# Nanobody design against a mycobacterial YbaB/EbfC protein

The target is a YbaB/EbfC DNA-binding family protein from Mycobacteriaceae.

Target sequence: MTGLADRVVARIARQRDLLHSLNEHCDAIRVRATTRNRAVSVEVDAMGGLTDLTLGSAATQLSPNDLSELIVNIGQTAAKAALSRRDQLVAQFRAEFDQLRADPSDEPHGNPT

Starting nanobody (VHH): QVQLVESGGGLVQAGGSLRLSCAASRRIYDNYSMAWFRQAPGKEREFVAKINWNLGRTTYGDSVKGRFTISRDNAEYLVYLQMDSLKPEDTAVYYCAAIPEIALDGDPDAHDYWGQGTQVTVSS

Backbone model:
């Protein structure tokens, strides 16, 4: 049936577009964590990669070891938040993707009644 | 909104011990430090103890060092203040506070949250 084949192809195209949209939104995730005194501000991507680091004047009050430890801990805090945002996007994608698979208009007439 | 509820206060004889507890009415983010303050009648509020959000580092006021211990239960979001070797000058209302140390995509100047306080009275 030519009409059925056209509907299947259209559904696959919509699924592809949804996957591309998920990838774009995940790639755009940035989380910035900033200390209350603004001594340290870090930005991370969805993979927890450091994309920016800013040190304020309050950072000069810290020993090198304390500053290093703070940077690692604030970076890990930001990475945890970025992963949580990515998980939310993936969950939304799964729901939308599953709805496309379950669309009754694309269902073959293989009737159970 | 975070609401903090202190418990465990009461009357105790000098030299005795008490343990205060602080429970949050809402999940506190991992970027909060938890602290205890106290205020005696007619005095300014005094810092007692803080447990830092990141590695659980503790800081104590000079008047309580060696006698008080702050700790937390991360699974239950509870904070404790173990008070040993109590003195009459420890008599005060004790307040739990949540201090946001890290802002995630926001203003790091967000305000602290405070409990209503619990009375501790140390008799001679």
């Amino acid at each position: 049936m030519t009409g059925l084949a056209d509907r299947v192809v259209a559904r696959i195209a919509r699924q592809r577009d949804l996957l591309h949209s998920l990838n774009e939104h995940c790639d755009a995730i940035r989380v910035r964590a900033t200390t209350r005194n603004r001594a340290v501000s870090v930005e991370v991507d969805a993979m927890g990669g450091l994309t920016d680091l800013t040190l304020g004047s309050a950072a000069t009050q810290l020993s090198p070891n304390d500053l290093s430890e703070l940077i690692v801990n604030i970076g890990q805090t930001a990475a945890k938040a970025a992963l949580s945002r990515r998980d939310q996007l993936v969950a939304q994608f799964r729901a939308e993707f599953d709805q496309l698979r379950a669309d009754p208009s694309d269902e073959p007439h293989g009737n159970p009644t | 909104q975070v609401q903090l509820v202190e418990s465990g206060g009461g009357l105790v004889q000098a030299g005795g011990s008490l343990r205060l507890s602080c429970a949050a009415s809402r999940r506190i983010y991992d970027n909060y430090s938890m602290a205890w303050f106290r205020q005696a009648p007619g005095k300014e509020r005094e810092f007692v103890a803080k447990i830092n959000w990141n590695l659980g580092r503790t800081t104590y006021g000079d008047s309580v060092k060696g006698r008080f211990t702050i700790s937390r239960d991360n699974a239950e979001y509870l904070v404790y203040l173990q008070m040993d070797s109590l003195k009459p000058e420890d008599t005060a209302v004790y307040y739990c506070a949540a201090i946001p140390e890290i802002a995630l995509d926001g203003d790091p100047d967000a305000h602290d949250y405070w409990g209503q306080g619990t009375q501790v009275t140390v008799s001679s």

All structures and binding outcomes here are computed predictions, and none is a measurement.

## CDR3 along the target strand

Round 1 applies Ala103→Phe/Leu104→Val to CDR3 of the starting design. The modelled interface improves, and this variant becomes the reference, the design on which further changes are made and judged. Position 103 keeps its backbone hydrogen bond to target Thr34, while the new ring lies against target Arg36, a favorable partner for aromatics. The smaller Val104 loosens leucine's packing with target Ala33 and Ala81. The ring plausibly supplies the gain, though neither change is tested alone.

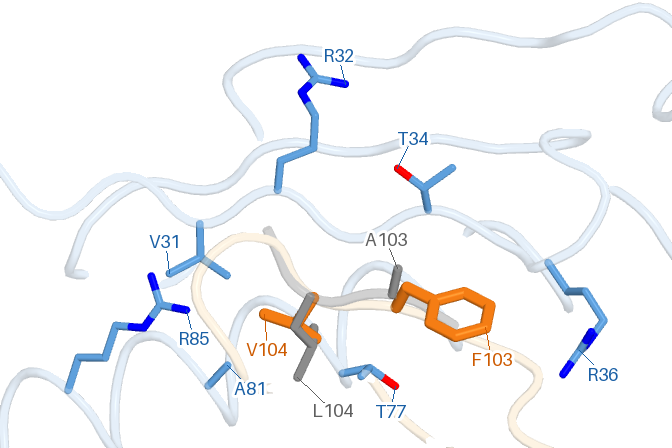
Ala103→Phe/Leu104→Val, with old side chains in gray, new ones in orange, and target residues including Thr34, Arg36 and Ala81 in blue. Dashes in these pictures mark polar contacts in a single prediction; the text follows the consensus of the predictions, so the two can differ.

In round 2, Val104→Tyr/Gly106→Tyr is predicted to be neutral, so the reference stands. Tyr104 covers target Val31, Ala33, Thr77 and Ala81, and Tyr106 meets target Val31 and Arg85. Binder Asp105 and Asp107 lose their polar links to that arginine, which may offset the added packing.

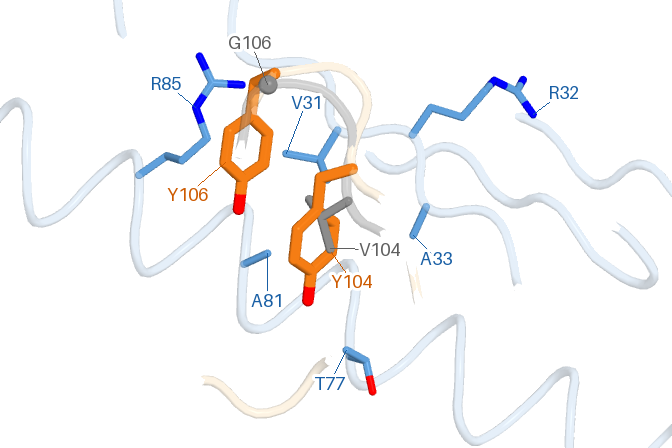
Val104→Tyr/Gly106→Tyr beside target Val31, Ala33, Ala81 and Arg85.

Round 3 brings Ile99→Glu/Val104→Ser/Asp105→Trp, which is expected to hurt badly. The binder can no longer be placed reliably, so its new contacts are unknown. In the reference, Asp105 hydrogen-bonds with target Arg32 and Arg85, and a bulky, uncharged tryptophan may suit these basic neighbors poorly.

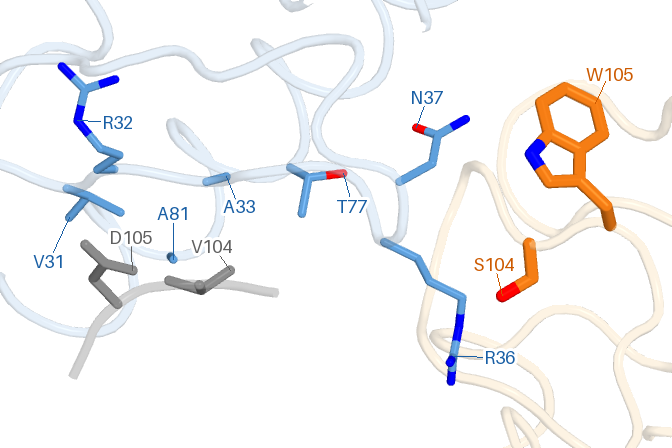
Val104→Ser/Asp105→Trp laid onto the reference pose, with target Val31, Arg32, Ala33 and Ala81.

## CDR1, CDR2 and the target helix

With Leu55→Phe/Arg57→Lys/Pro100→Ser/Gly106→Asp in round 4, the modelled interface deteriorates sharply, and no dependable complex emerges. In the reference CDR2, Leu55 rests on target Glu69 and Asn73, and Arg57 forms salt bridges with target Asp66 and Glu69. Lysine keeps the charge but may span two carboxylates less well, although the other changes could equally be responsible.

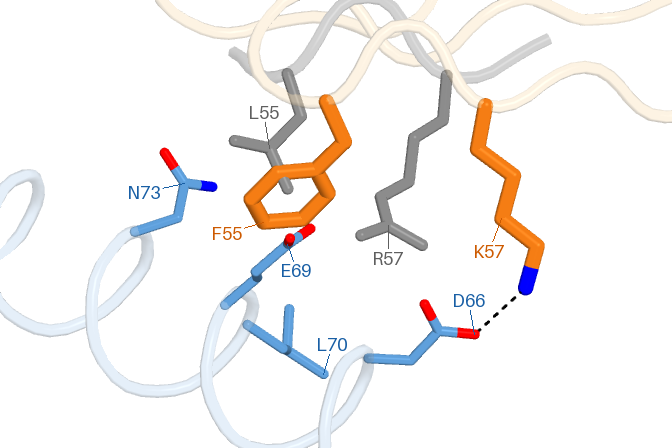
Leu55→Phe/Arg57→Lys near target Asp66, Glu69, Leu70 and Asn73.

Round 5, Asp30→Glu/Ile102→Val, is expected to make little difference and is not kept. In CDR1, Glu30 loses the salt bridge that aspartate makes with target Lys80. In CDR3, valine touches target Ile74 and Thr77 as isoleucine does. Neither the bridge nor isoleucine's extra carbon appears essential.

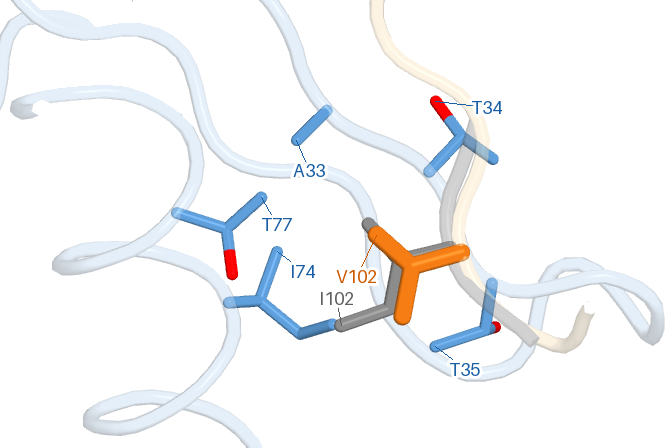
Ile102→Val with target Ala33, Thr35, Ile74 and Thr77.

## CDR3 between the target's Arg36 loop and helix

Asn31→Gln/Pro100→Asp/Asp112→Val, in round 6, is predicted to be strongly deleterious. The binding geometry becomes uncertain. In the reference, binder Asn31 only grazes the target, whereas Pro100 holds target Arg36 by a backbone hydrogen bond and Asp112 holds it by a salt bridge. Valine cannot form that bridge, which is one possible cause.

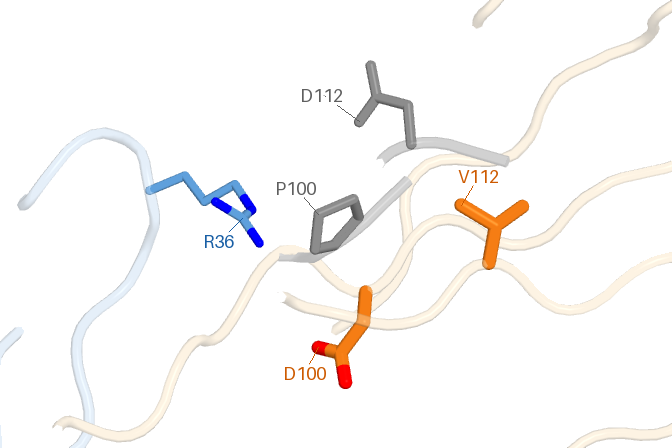
Pro100→Asp/Asp112→Val around target Arg36.

Round 7 introduces Ile99→Leu/Pro100→Val/Ile102→Asn, which is predicted to be beneficial and becomes the reference. Positions 99 and 100 meet target Arg36 as before. Asn102 retains the packing against target Ile74 and Thr77 and adds hydrogen bonds to target Asn73 and Thr77. An amide can both donate and accept such bonds, so it probably suits this partly polar site, though its contribution is not isolated.

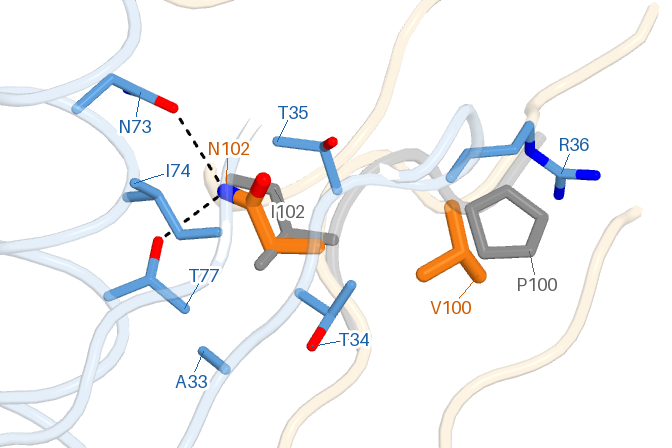
Pro100→Val/Ile102→Asn among target Arg36, Asn73, Ile74 and Thr77.

Round 8 combines Asp30→Gly/Arg57→Gln/Val104→Leu/Gly106→Ala and is expected to hurt greatly. The model settles on no trustworthy arrangement. The binder gives up the charges that pair with target Lys80, Asp66 and Glu69. Since round 5 tolerates losing the Lys80 bridge, binder position 57 is a likelier cause than position 30.

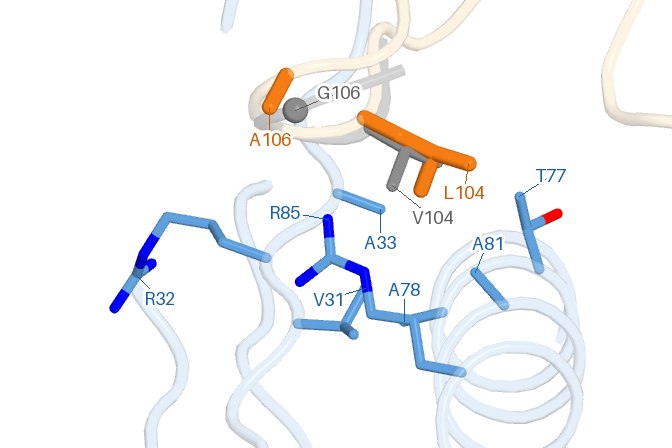
Val104→Leu/Gly106→Ala beside target Val31, Ala33, Ala81 and Arg85.

After Arg57→Tyr/Leu99→Ile/Phe103→Ile/Asp105→Ala in round 9, the modelled interface deteriorates. The backbone bonds to target Thr34 and Arg32 survive, but Tyr57 forms no salt bridges, Ile103 leaves target Arg36, and Ala105 loses both the packing against target Arg32 and the bond to target Arg85. Ile99 does settle against target Arg36, apparently without making up the difference.

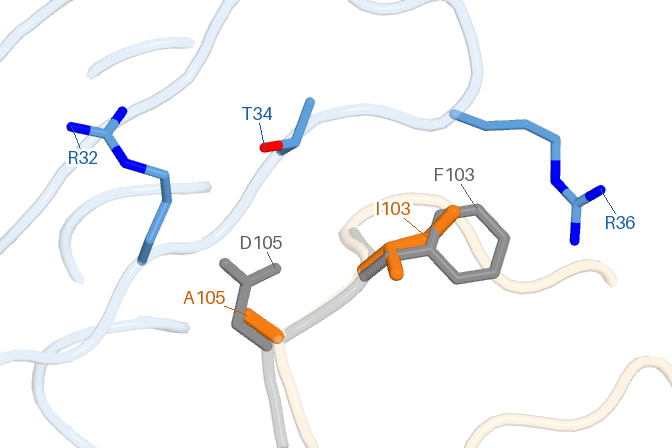
Phe103→Ile/Asp105→Ala opposite target Arg32, Thr34 and Arg36.

Round 10 tests Asn54→Ala/Asn102→Ile/Phe103→Tyr, and the set is predicted to be deleterious. Binder position 54 remains marginal, and Tyr103 keeps the ring contact with target Arg36 while adding a hydrogen bond. Ile102 still fits against the helix but cannot hydrogen-bond to target Asn73 and Thr77, the most apparent explanation.

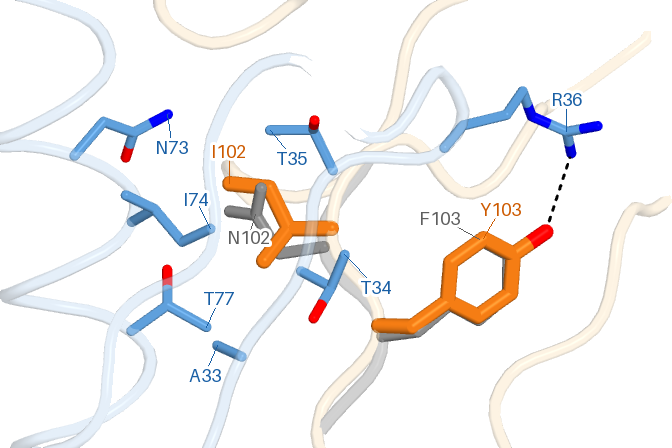
Asn102→Ile/Phe103→Tyr with target Arg36, Asn73, Ile74 and Thr77.

## The interface rim and the center of CDR3

In round 11, Tyr29→Ser/Trp53→Leu/Asn54→Ala/Glu101→Ser is expected to help, and all four changes pass into the reference. Binder positions 29 and 53 have no lasting target contact before or after, and 54 only brushes target Asn73. Ser101 keeps glutamate's backbone bond to target Arg36. The contacts do not explain this gain.

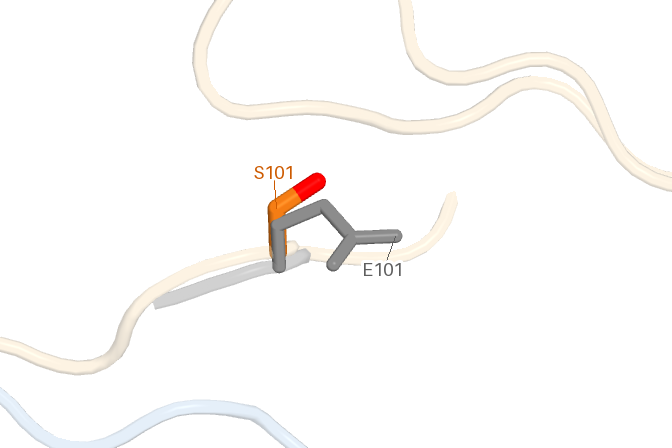
Glu101→Ser, with no target residue near enough to draw.

Round 12 makes Leu55→Ile/Asn102→Glu/Asp105→Asn/Gly106→Pro, and the modelled interface deteriorates severely. With the binder's placement unresolved, any explanation is tentative. Glu102 brings a charge to the site where asparagine bonds with the helix, Asn105 removes one beside target Arg32 and Arg85, and Pro106 restricts a previously flexible backbone.

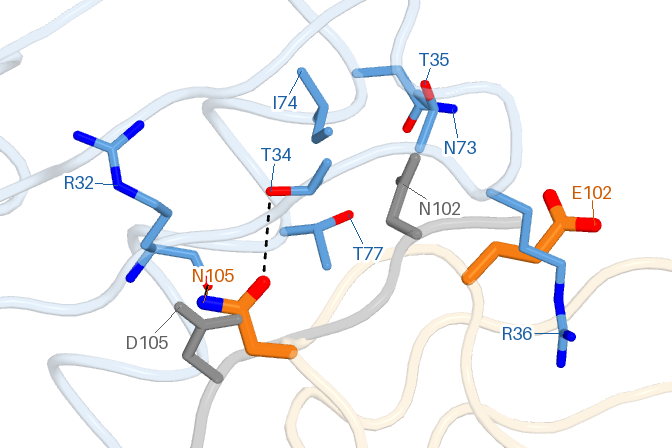
Asn102→Glu/Asp105→Asn near target Arg32, Asn73 and Thr77.

For round 13, Asn31→Thr/Leu55→Lys/Asn102→Leu/Phe103→His is predicted to be highly deleterious. Binder positions 31 and 55 keep their contacts. Leu102 gains packing along target Ala33, Thr34 and Thr35 but forfeits the hydrogen bonds to the helix, and His103 no longer lies against target Arg36. Broader hydrophobic contact seems a poor substitute for these interactions.

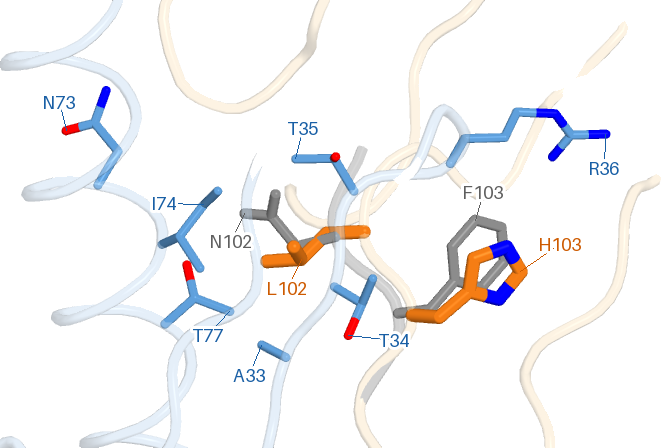
Asn102→Leu/Phe103→His among target Ala33, Thr34, Thr35, Arg36 and Thr77.

Asp30→Gly/Asn102→Asp/Phe103→Tyr/Asp112→Gln follows in round 14 and is expected to hurt substantially. No reliable binding mode is found. Binder Asp30 only skims target Lys80 in the reference, so likelier causes are the new charge at 102 and removal of the salt bridge from Asp112 to target Arg36.

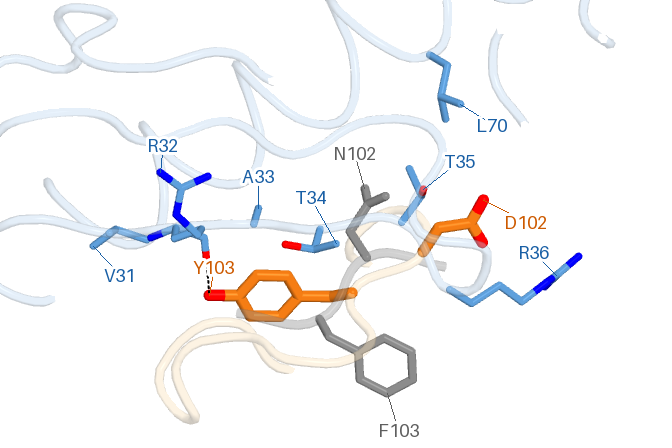
Asn102→Asp/Phe103→Tyr beside target Ala33, Thr34, Thr35 and Arg36.

## CDR2 and CDR3 around target Asn73

Round 15 applies Leu55→Asp/Arg57→Leu/Ser101→Phe/Phe103→Arg, and the modelled interface deteriorates markedly. Both CDR2 positions disengage, consistent with a more negative loop facing target Asp66 and Glu69. Arg103 puts a positive charge close to target Arg36, where repulsion is likely. Phe101 gains contact with target Leu70 and Asn73 without rescuing the variant.

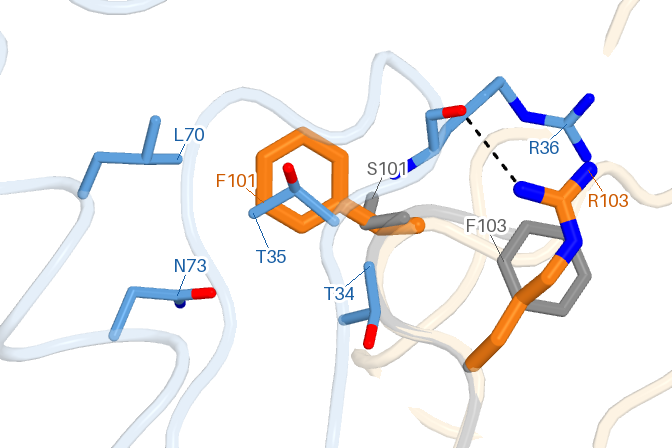
Ser101→Phe/Phe103→Arg with target Arg36, Leu70 and Asn73.

The pair in round 16, Asn102→Glu/Phe103→Leu, is predicted to be strongly deleterious. Glu102 still hydrogen-bonds to target Thr77 but not Asn73, and Leu103 loses the packing against target Arg36. Binder Leu55, Val104 and Asp105 also lose packing, suggesting that a poor fit here spreads across the interface.

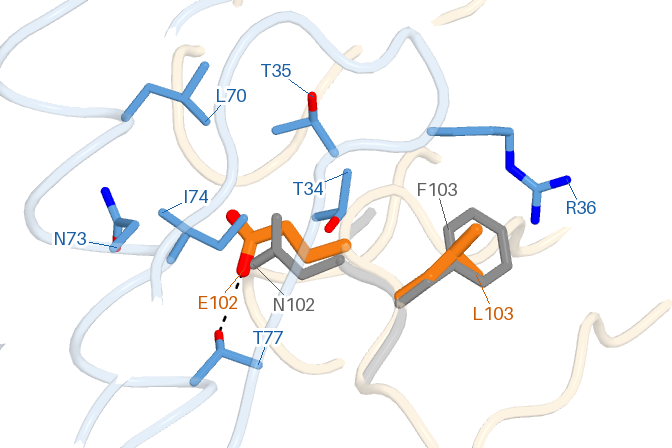
Asn102→Glu/Phe103→Leu near target Arg36, Asn73, Ile74 and Thr77.

In round 17, Asp30→Glu/Leu55→Ser/Arg57→Pro/Asp112→Gly is expected to hurt severely. The complex cannot be modelled with confidence. A plausible reason is the simultaneous removal of the side chains that bridge to target Asp66 and Glu69 on the helix and target Arg36 on the loop.

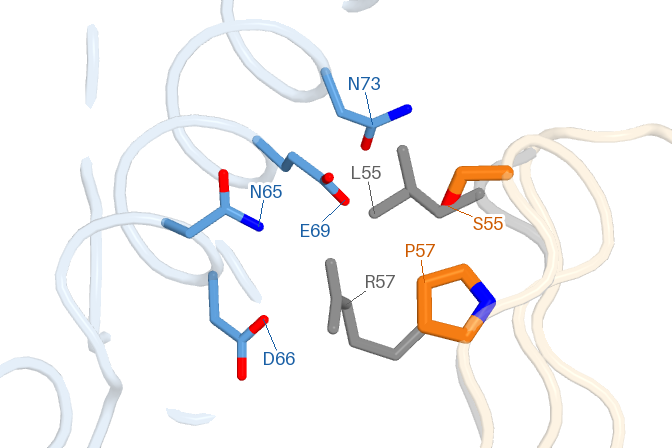
Leu55→Ser/Arg57→Pro laid onto the reference pose, with target Asn65, Asp66, Glu69 and Asn73.

## The whole interface

The best design is the round 11 variant, which carries the changes from rounds 1, 7 and 11. Its interface is modelled with confidence and is predicted to be far better than the starting one.

Final sequence: QVQLVESGGGLVQAGGSLRLSCAASRRISDNYSMAWFRQAPGKEREFVAKINLALGRTTYGDSVKGRFTISRDNAEYLVYLQMDSLKPEDTAVYYCAALVSNFVDGDPDAHDYWGQGTQVTVSS

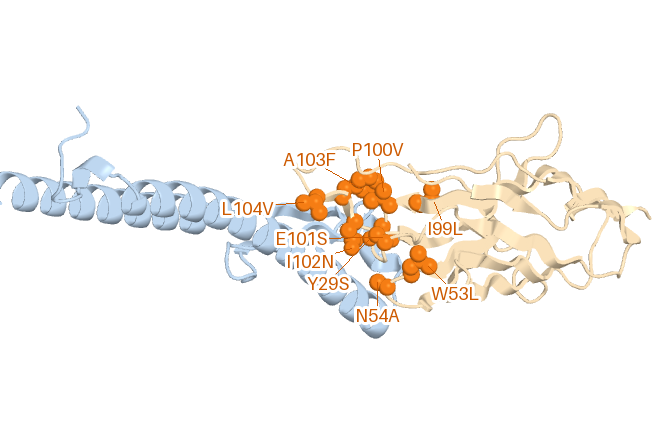
The final complex, with the target in pale blue, the binder in pale orange, and side chains that differ from the start as orange spheres.

The predictions favor a CDR3 whose backbone at 101, 103 and 105 pairs with target Arg36, Thr34 and Arg32. That pairing also survives in poorer variants, so side chains appear to decide the rest. The preferred combination is a neutral amide, Asn102, bonding to target Asn73 and Thr77, and an aromatic ring, Phe103, against target Arg36. Around this core, the favored designs match charges: binder Arg57 with target Asp66 and Glu69, binder Asp112 with target Arg36, and binder Asp105 near target Arg32 and Arg85. Binder Leu55 and Val104 add nonpolar packing on the helix, while positions 29, 53 and 54 accept smaller residues.

The predictions disfavor replacing Asn102 with an acidic or purely hydrophobic residue, putting an aliphatic or basic side chain at 103, and giving up Arg57, Asp105 or Asp112. Every round combines changes, so each of these single-position preferences remains an inference.